Our target is a glycosyltransferase from an unclassified Candidatus Kentron.

Here is its sequence: MTKSARNVCHTRILVFAKAPIPGMVKTRLIPTLGAQRAAELQTALIYHTLATTAQSGLKVELWCYPDGKHPLFLTCARKFAIVLRTQKGADLGARMYHAVKMALAAGPAILIGTDCPTLTAEELRETSMRLERGSDAVLGPALDGGYYLLGLNRIHPSLFEDISWGSNRVLAETRRRLRILDWQWRETPARRDVDRPGDLACLPSALAGVIDGFFGNHP

And here is the minibinder we start from: MSKEREKEFKKLQKEVKKLIKKNKLSPEESAMVVSVALQASDEGKTAKEALKKVKELIKDILKLRQ

This is the structural model for those sequences.
């Protein structure tokens, strides 16, 4: 019995991360946390996400913005033995399109950010299995109206063009475009992203401790 | 929470703070180290076990400085 080329390909995870530069990340949290603590939260989220992906057993690439030079990215590459890539494109959609298109040469791709700390290694493995068994896409709904996960077996520009990234309409528009393409897709459980002050109450305790002054009380 | 768990946590906190200061870790490096310590504690590990994981991470951080 001959396996299809798709059945012998290995799904890989593409982790998109912005360098945790104070003032440049988690900006909606800066009024609540300050620029330094918001960057510390970003750092912990990146590390936490990469630890989760390492537990999945899948190949992982870290797609860095603006590039891979930040010491955090270098530390993570060494710790997890993963490849660093630089995001390329004029906007988030173009950067995601480029990364997925590169990955599809070798097999299905699972694209995630670092803002969903409740994502599990088992969910990543289940997503990989669905893609390798023939689903065109897997979509992980975020409660804020975006998505935290996009798994793809194939690619089409319409999934990435003319989308108002950061809006509460991203998920609905992505579903609409999948229907127009007549692609078969599955969805994972809805999960909360960490973006706004109200999301801080839902942080896993390990991440909450990073911003709650594990080393002392606030001034 | 039991007094035993609280004592273990305070021991962990004290030792992690010492390691951060001793190795002059940046705020970002410290955030990584702290999240590792807290995750290990949440998994039920002792302070000794959590510190082992913390020290392994710090070793990796320091290797990049060379």
């Amino acid at each position: 019995m001959t396996k299809s080329a798709r059945n012998v390909c290995h799904t890989r995870i593409l982790v998109f991360a912005k360098a945790p530069i104070p003032g440049m990340v988690k900006t909606r949290l800066i009024p609540t946390l300050g620029a330094q603590r918001a960057a510390e939260l970003q750092t912990a989220l990146i590390y936490h996400t990469l630890a989760t992906t390492a537990q999945s057993g899948l190949k992982v690439e870290l797609w860095c913005y603006p590039d891979g030079k930040h010491p955090l990215f270098l530390t993570c590459a060494r710790k997890f033995a993963i490849v660093l890539r630089t995001q390329k494109g004029a906007d988030l959609g173009a950067r995601m399109y480029h990364a997925v298109k590169m990955a599809l040469a070798a097999g299905p791709a699972i694209l995630i950010g670092t803002d969903c700390p409740t994502l599990t290694a088992e969910e990543l493995r289940e997503t990989s299995m669905r893609l390798e068994r023939g689903s065109d896409a897997v979509l992980g709904p975020a409660l804020d109206g975006g998505y935290y996960l996009l798994g793809l077996n194939r690619i089409h520009p319409s999934l990435f063009e003319d989308i108002s990234w950061g809006s509460n309409r991203v998920l609905a528009e992505t579903r609409r475009r999948l229907r127009i393409l007549d692609w078969q897709w599955r969805e994972t459980p809805a999960r909360r992203d960490v973006d706004r002050p109200g999301d801080l109450a839902c942080l896993p305790s390990a991440l909450a401790g990073v911003i709650d002054g594990f080393f002392g009380n606030h001034p | 929470m039991s007094k035993e768990r609280e004592k273990e946590f305070k021991k962990l906190q004290k030792e992690v703070k010492k390691l951060i200061k001793k190795n002059k870790l940046s705020p970002e490096e410290s955030a990584m180290v702290v999240s590792v310590a807290l995750q290990a504690s949440d998994e039920g590990k002792t302070a000794k076990e959590a510190l082992k994981k913390v020290k392994e991470l710090i070793k990796d951080i320091l290797k990049l400085r060379q």

Every structure and every verdict on binding that follows is computed rather than measured.

We begin by assessing Asp60 to Gln, in the binder's third helix, and the mutant is predicted to underperform the starting design. Asp60 only grazes the target's Arg78 and Lys79, and with glutamine there the binder cannot be placed reliably. Both target residues are positively charged, so the aspartate may supply an attraction that a neutral amide cannot. The starting sequence remains our working design.

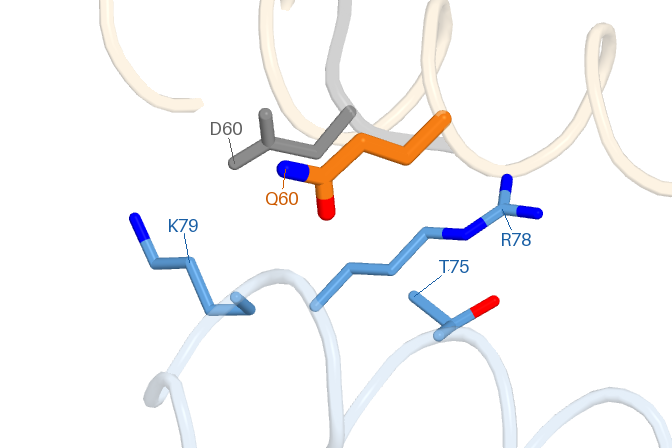
Asp60 to Gln, with the old side chain in gray, the new one in orange, and the target's Thr75, Arg78 and Lys79 in blue. Only one of the repeated predictions is pictured each time, with dashes for its possible hydrogen bonds; a bond that most other predictions lack is treated as absent in the text.

With Pro27 to Tyr, the binder is predicted to hold the target far less tightly. Pro27 sits at the beginning of the second helix, against the target's Gln36 and Glu40, and the mutant finds no convincing way to dock. Proline is compact and suits the first turn of a helix, so a large aromatic ring may both crowd the contact and loosen the local backbone.

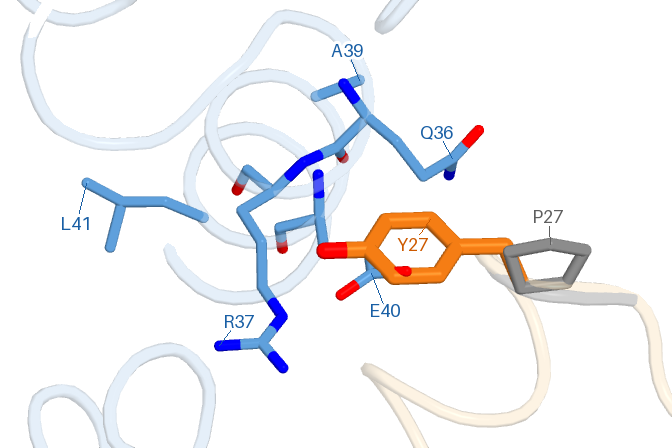
Pro27 to Tyr, laid onto the earlier design's pose, near the target's Gln36, Ala39 and Glu40.

Changing Gln13 to Ala, in the first helix, is expected to leave us a weaker binder. Gln13 does two jobs: it lies against the target's Phe214 and hydrogen-bonds to that residue's backbone. The mutant's placement is uncertain, but a methyl side chain has neither the reach nor the polar group of glutamine, which plausibly accounts for the loss.

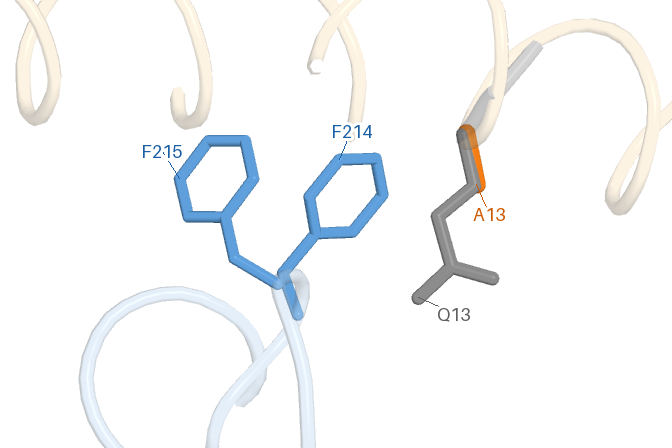
Gln13 to Ala, superimposed on the earlier pose, with the target's Phe214 and Phe215.

Next we assess Glu28 to Asp, in the second helix, and the prediction puts it behind the working design. Glu28 hydrogen-bonds to the target's Gln36, whereas the aspartate mutant gives no dependable picture of the complex. The charge is the same and the side chain is one carbon shorter, so reach may matter here.

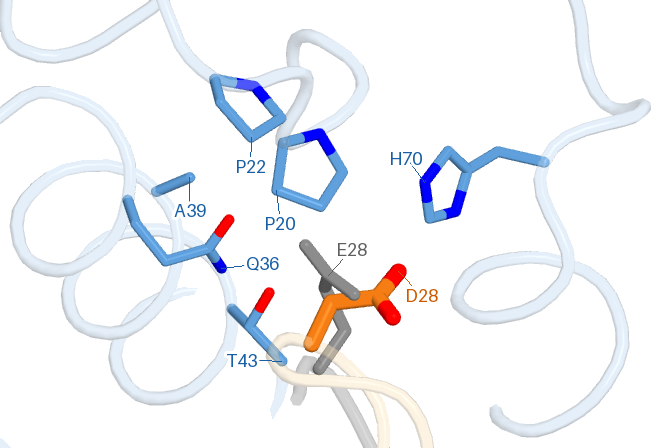
Glu28 to Asp, shown with target residues including Gln36, Ala39 and Thr43.

With Leu64 to Arg, near the end of the third helix, the modelled binding is less tight. Leu64 rests on the target's Leu74, Thr75 and Arg78. We cannot say with confidence where the arginine goes, but it replaces a nonpolar side chain with a long, positive one. That is probably unwelcome where the binder's Lys63 already brings a like charge close to the target's Arg78.

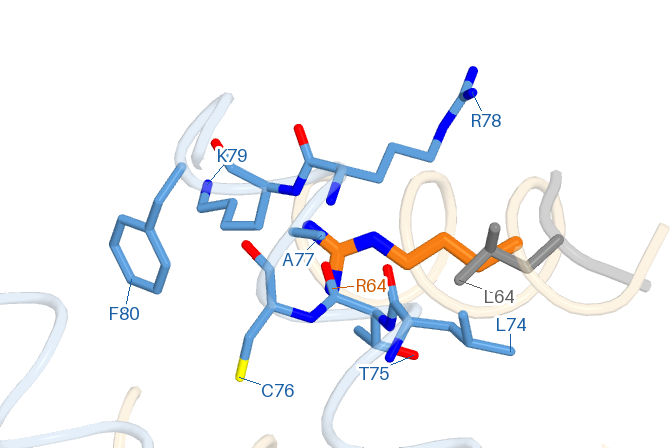
Leu64 to Arg, laid onto the earlier pose, beside the target's stretch from Leu74 to Phe80.

Switching Leu64 to Trp is predicted to make the binder weaker. Leucine's contacts with the target's Leu74, Thr75 and Arg78 give way to a complex too uncertain to interpret. Tryptophan adds plenty of nonpolar surface and no charge, so its bulk or shape is the likelier difficulty.

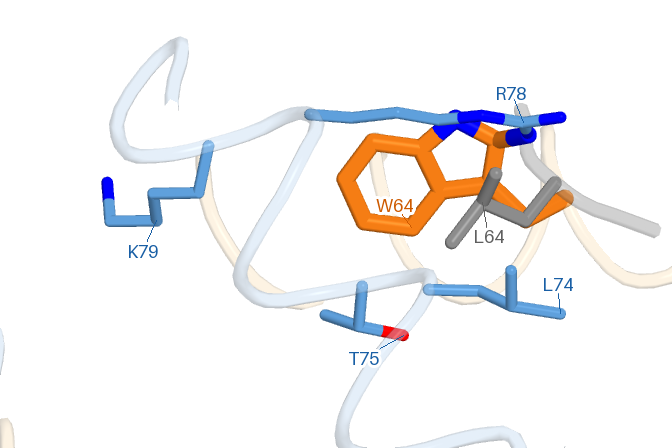
Leu64 to Trp, with the target's Leu74, Thr75, Arg78 and Lys79.

When we assess Ile61 to Tyr, also in the third helix, the mutant is computed to do worse than the working design. Ile61 just brushes the target's Thr75, and the tyrosine mutant has no well-defined position on the target. So faint a contact does not explain the result.

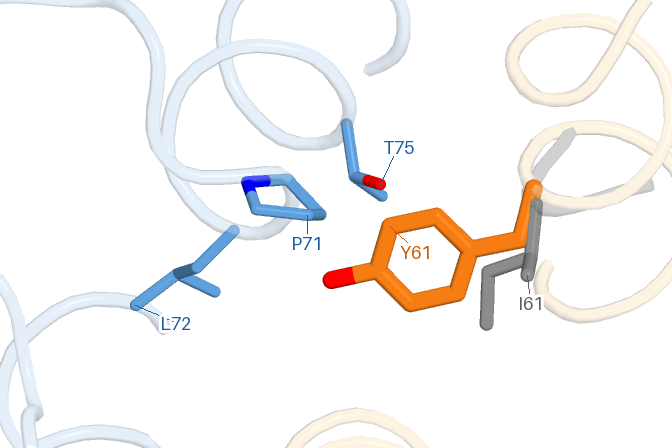
Ile61 to Tyr, overlaid on the earlier pose, near the target's Pro71, Leu72 and Thr75.

With Leu57 to Tyr, a turn earlier in that helix, predicted binding is much less tight. Leu57 leans on the target's Tyr47, as do the binder's Met32 and Val36. No trustworthy arrangement emerges for the mutant. One reading is that this nonpolar cluster is already well filled and cannot take a longer, rigid ring tipped with a hydroxyl.

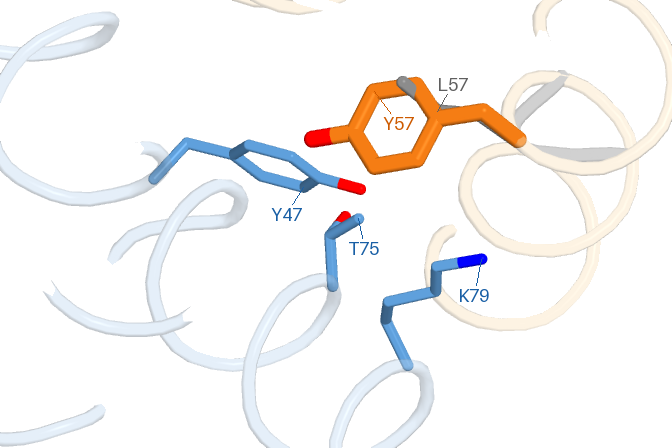
Leu57 to Tyr, laid onto the earlier pose, with the target's Tyr47, Thr75 and Lys79.

Changing Leu64 to Val is expected to give a far stronger binder. Valine keeps leucine's contacts with the target's Leu74 and Thr75, lets go of Arg78 and picks up Pro71. Elsewhere, the binder's Ala31 loses touch with the target's Thr43. Taken with the arginine and tryptophan mutants, this suggests that a compact nonpolar side chain lets the end of the helix settle better, although the contacts alone hardly explain so large a gain. Val64 goes into the working design.

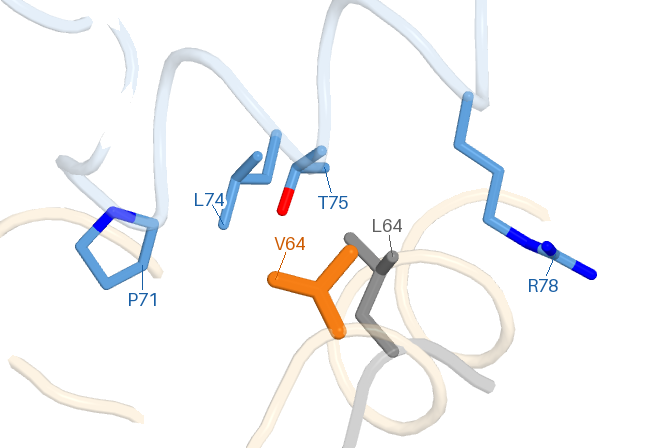
Leu64 to Val, with the target's Pro71, Leu74, Thr75 and Arg78.

On that background we assess Glu28 to Leu, and the mutant is predicted to fall short of the working design. Glu28 at this stage hydrogen-bonds to the target's Gln36 and lies against Thr43. The mutant docks differently, with Leu28 meeting the target's Leu203 instead. Since aspartate also fares worse, the position seems to need both the length and the polar tip of glutamate.

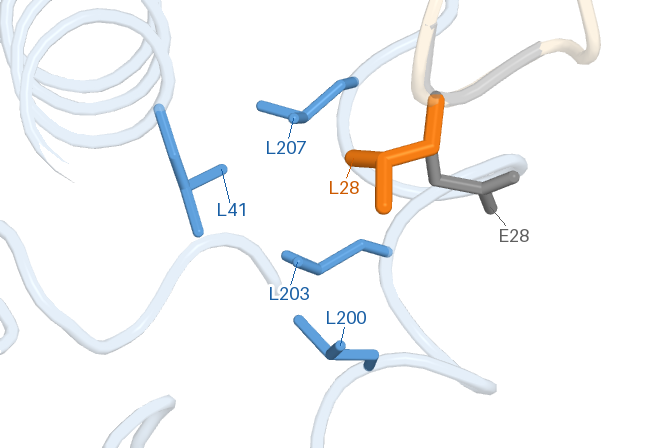
Glu28 to Leu, with the old binder laid onto the new pose, among the target's Leu41, Leu200, Leu203 and Leu207.

With Ser35 to Tyr, in the middle of the second helix, the binder is predicted to grip the target more tightly. Serine scarcely reaches the target's Ala44, Ala206 and Val210. Tyrosine nestles against the target's Ala44, Tyr47, His48, Ala206 and Leu207, and it hydrogen-bonds to His48. Meanwhile the target's Thr43 regains its contact with the binder's Ala31 and loses the one with Glu28. The likely benefit is that the ring fills an underused space between two target helices while the hydroxyl finds a partner. We carry Tyr35 forward alongside Val64.

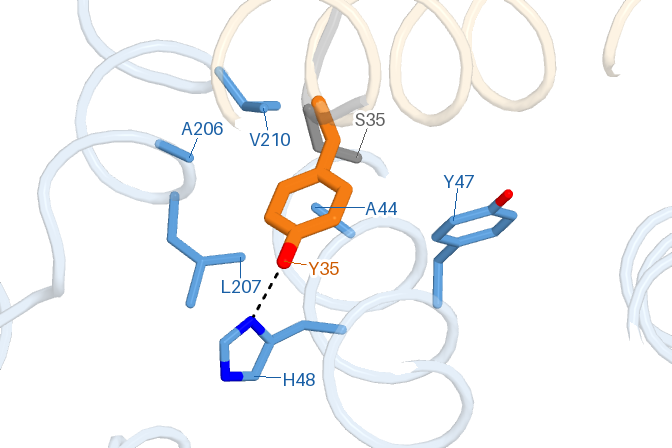
Ser35 to Tyr, with the target's Ala44, Tyr47, His48, Ala206, Leu207 and Val210.

Taking Ala31 to Val, one turn earlier, is expected to weaken binding. Ala31 sits against the target's Glu40 and Thr43, and valine keeps both while adding Ala44 and Val210. The binder's Tyr35 and Leu38 also gain contact with the target's Val210. However, Tyr35 comes away from the target's Ala44, and the binder's Pro27 from the target's Gln36. Added contacts need not mean a better fit: the branched side chain may be nudging its neighbours out of place, and valine is also less comfortable in a helix. We keep alanine.

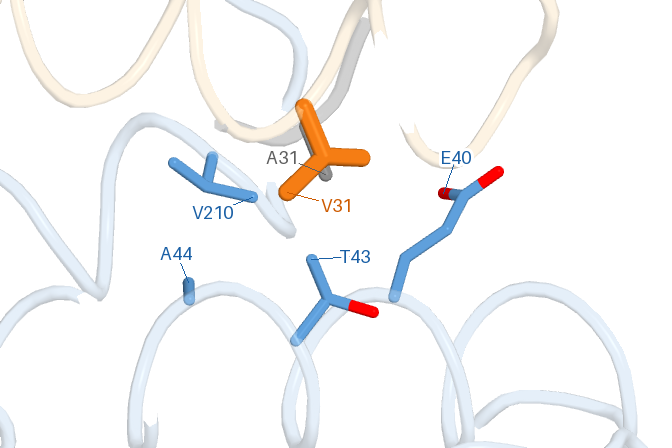
Ala31 to Val, with the target's Glu40, Thr43, Ala44 and Val210.

Now we assess Tyr35 to Ile, and the mutant is predicted to underperform the working design by a wide margin. Where tyrosine spans from the target's Tyr47 and His48 to Ala206 and Leu207, isoleucine leaves the binder without a credible placement. It is shorter, branches next to the backbone and has no side-chain group to bond with His48, any of which could contribute.

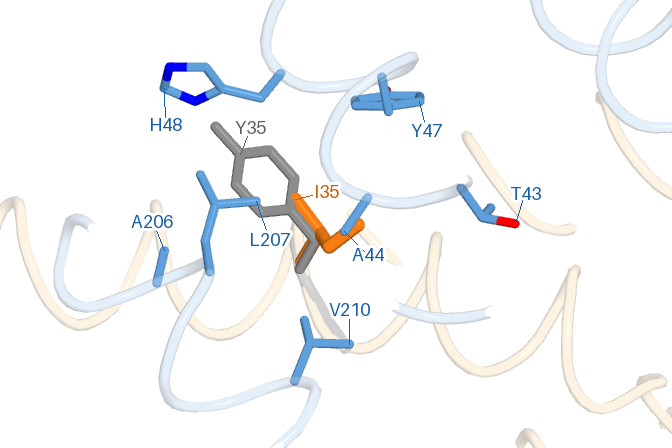
Tyr35 to Ile, superimposed on the earlier pose, with target residues including Ala44, Tyr47, His48 and Leu207.

With Ile20 to Trp, in the first helix, the binder is modelled as binding about as tightly as before. Ile20 touches the target's Phe215, and tryptophan keeps that contact while extending to Pro219. This loop at the end of the target's sequence apparently has room for a larger side chain but offers little in return. The working design retains Ile20.

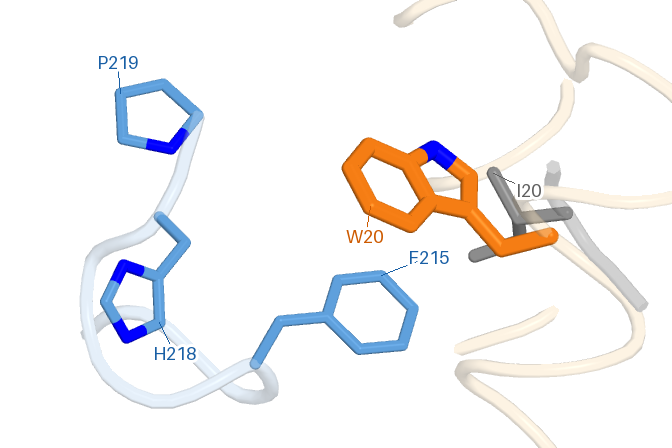
Ile20 to Trp, with the target's Phe215, His218 and Pro219.

Switching Tyr35 to Leu is predicted to leave a much weaker binder. Tyrosine's ring and its hydrogen bond to the target's His48 are gone, and the mutant has no clear seat on the target. Leucine forms helices readily, so helix preference is unlikely to explain both this result and the isoleucine one. Even little serine allows a defined complex, which suggests that branched, purely nonpolar side chains suit the shape or polarity of this site poorly. Tyr35 stays.

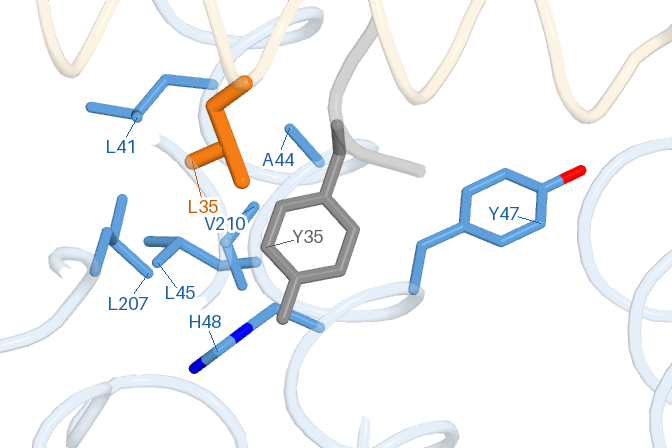
Tyr35 to Leu, laid onto the earlier pose, with target residues including Ala44, Tyr47, His48 and Val210.

The best design overall therefore carries two substitutions, Leu64 to Val and Ser35 to Tyr. It is predicted to bind far better than the starting design, and its interface is modelled with confidence.

Here is its sequence: MSKEREKEFKKLQKEVKKLIKKNKLSPEESAMVVYVALQASDEGKTAKEALKKVKELIKDILKVRQ

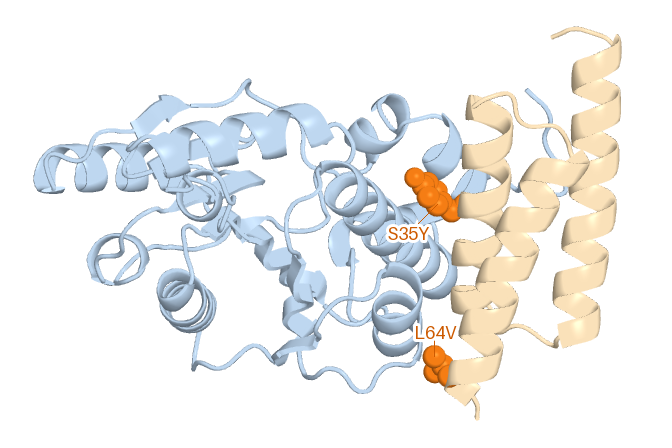
The whole final complex, with the target in pale blue, the binder in pale orange, and the substituted side chains Tyr35 and Val64 as orange spheres.

So what does this target want from a binder? At the centre, the predictions favor tyrosine at binder position 35, with its ring between two target helices and a hydrogen bond to the target's His48. Around it, the binder's Met32, Val36 and Leu57 gather on the target's Tyr47, while Val34 and Leu38 face the target's stretch from Ala206 to Phe215. The binder's Asp42 adds hydrogen bonds to the target's Ser205 and the backbone of Ala206. Of these supporting positions only 57 is varied here, and there leucine is strongly preferred to tyrosine.

Where the second helix begins, against the target's Gln36, Glu40 and Thr43, the predictions favor a compact proline at 27, a long, polar glutamate at 28 and a small alanine at 31. The first helix covers the target's Phe214 and Phe215, doing better with glutamine than alanine at 13 and accepting either isoleucine or tryptophan at 20. On the third helix, the preference is for a small nonpolar valine at 64, against the target's Leu74 and Thr75, and for aspartate at 60, which in the final model forms a salt bridge with the target's Arg78.

As for what to avoid, the predictions go against isoleucine or leucine at 35, large aromatic rings at 27, 57, 61 and 64, arginine at 64, and even the modest extra bulk of valine at 31. They also go against shortening the polar side chains at 13 and 28, or removing the negative charge at 28 or 60. Extra size is favored where a side chain appears to have both a space to fill and a polar partner to meet.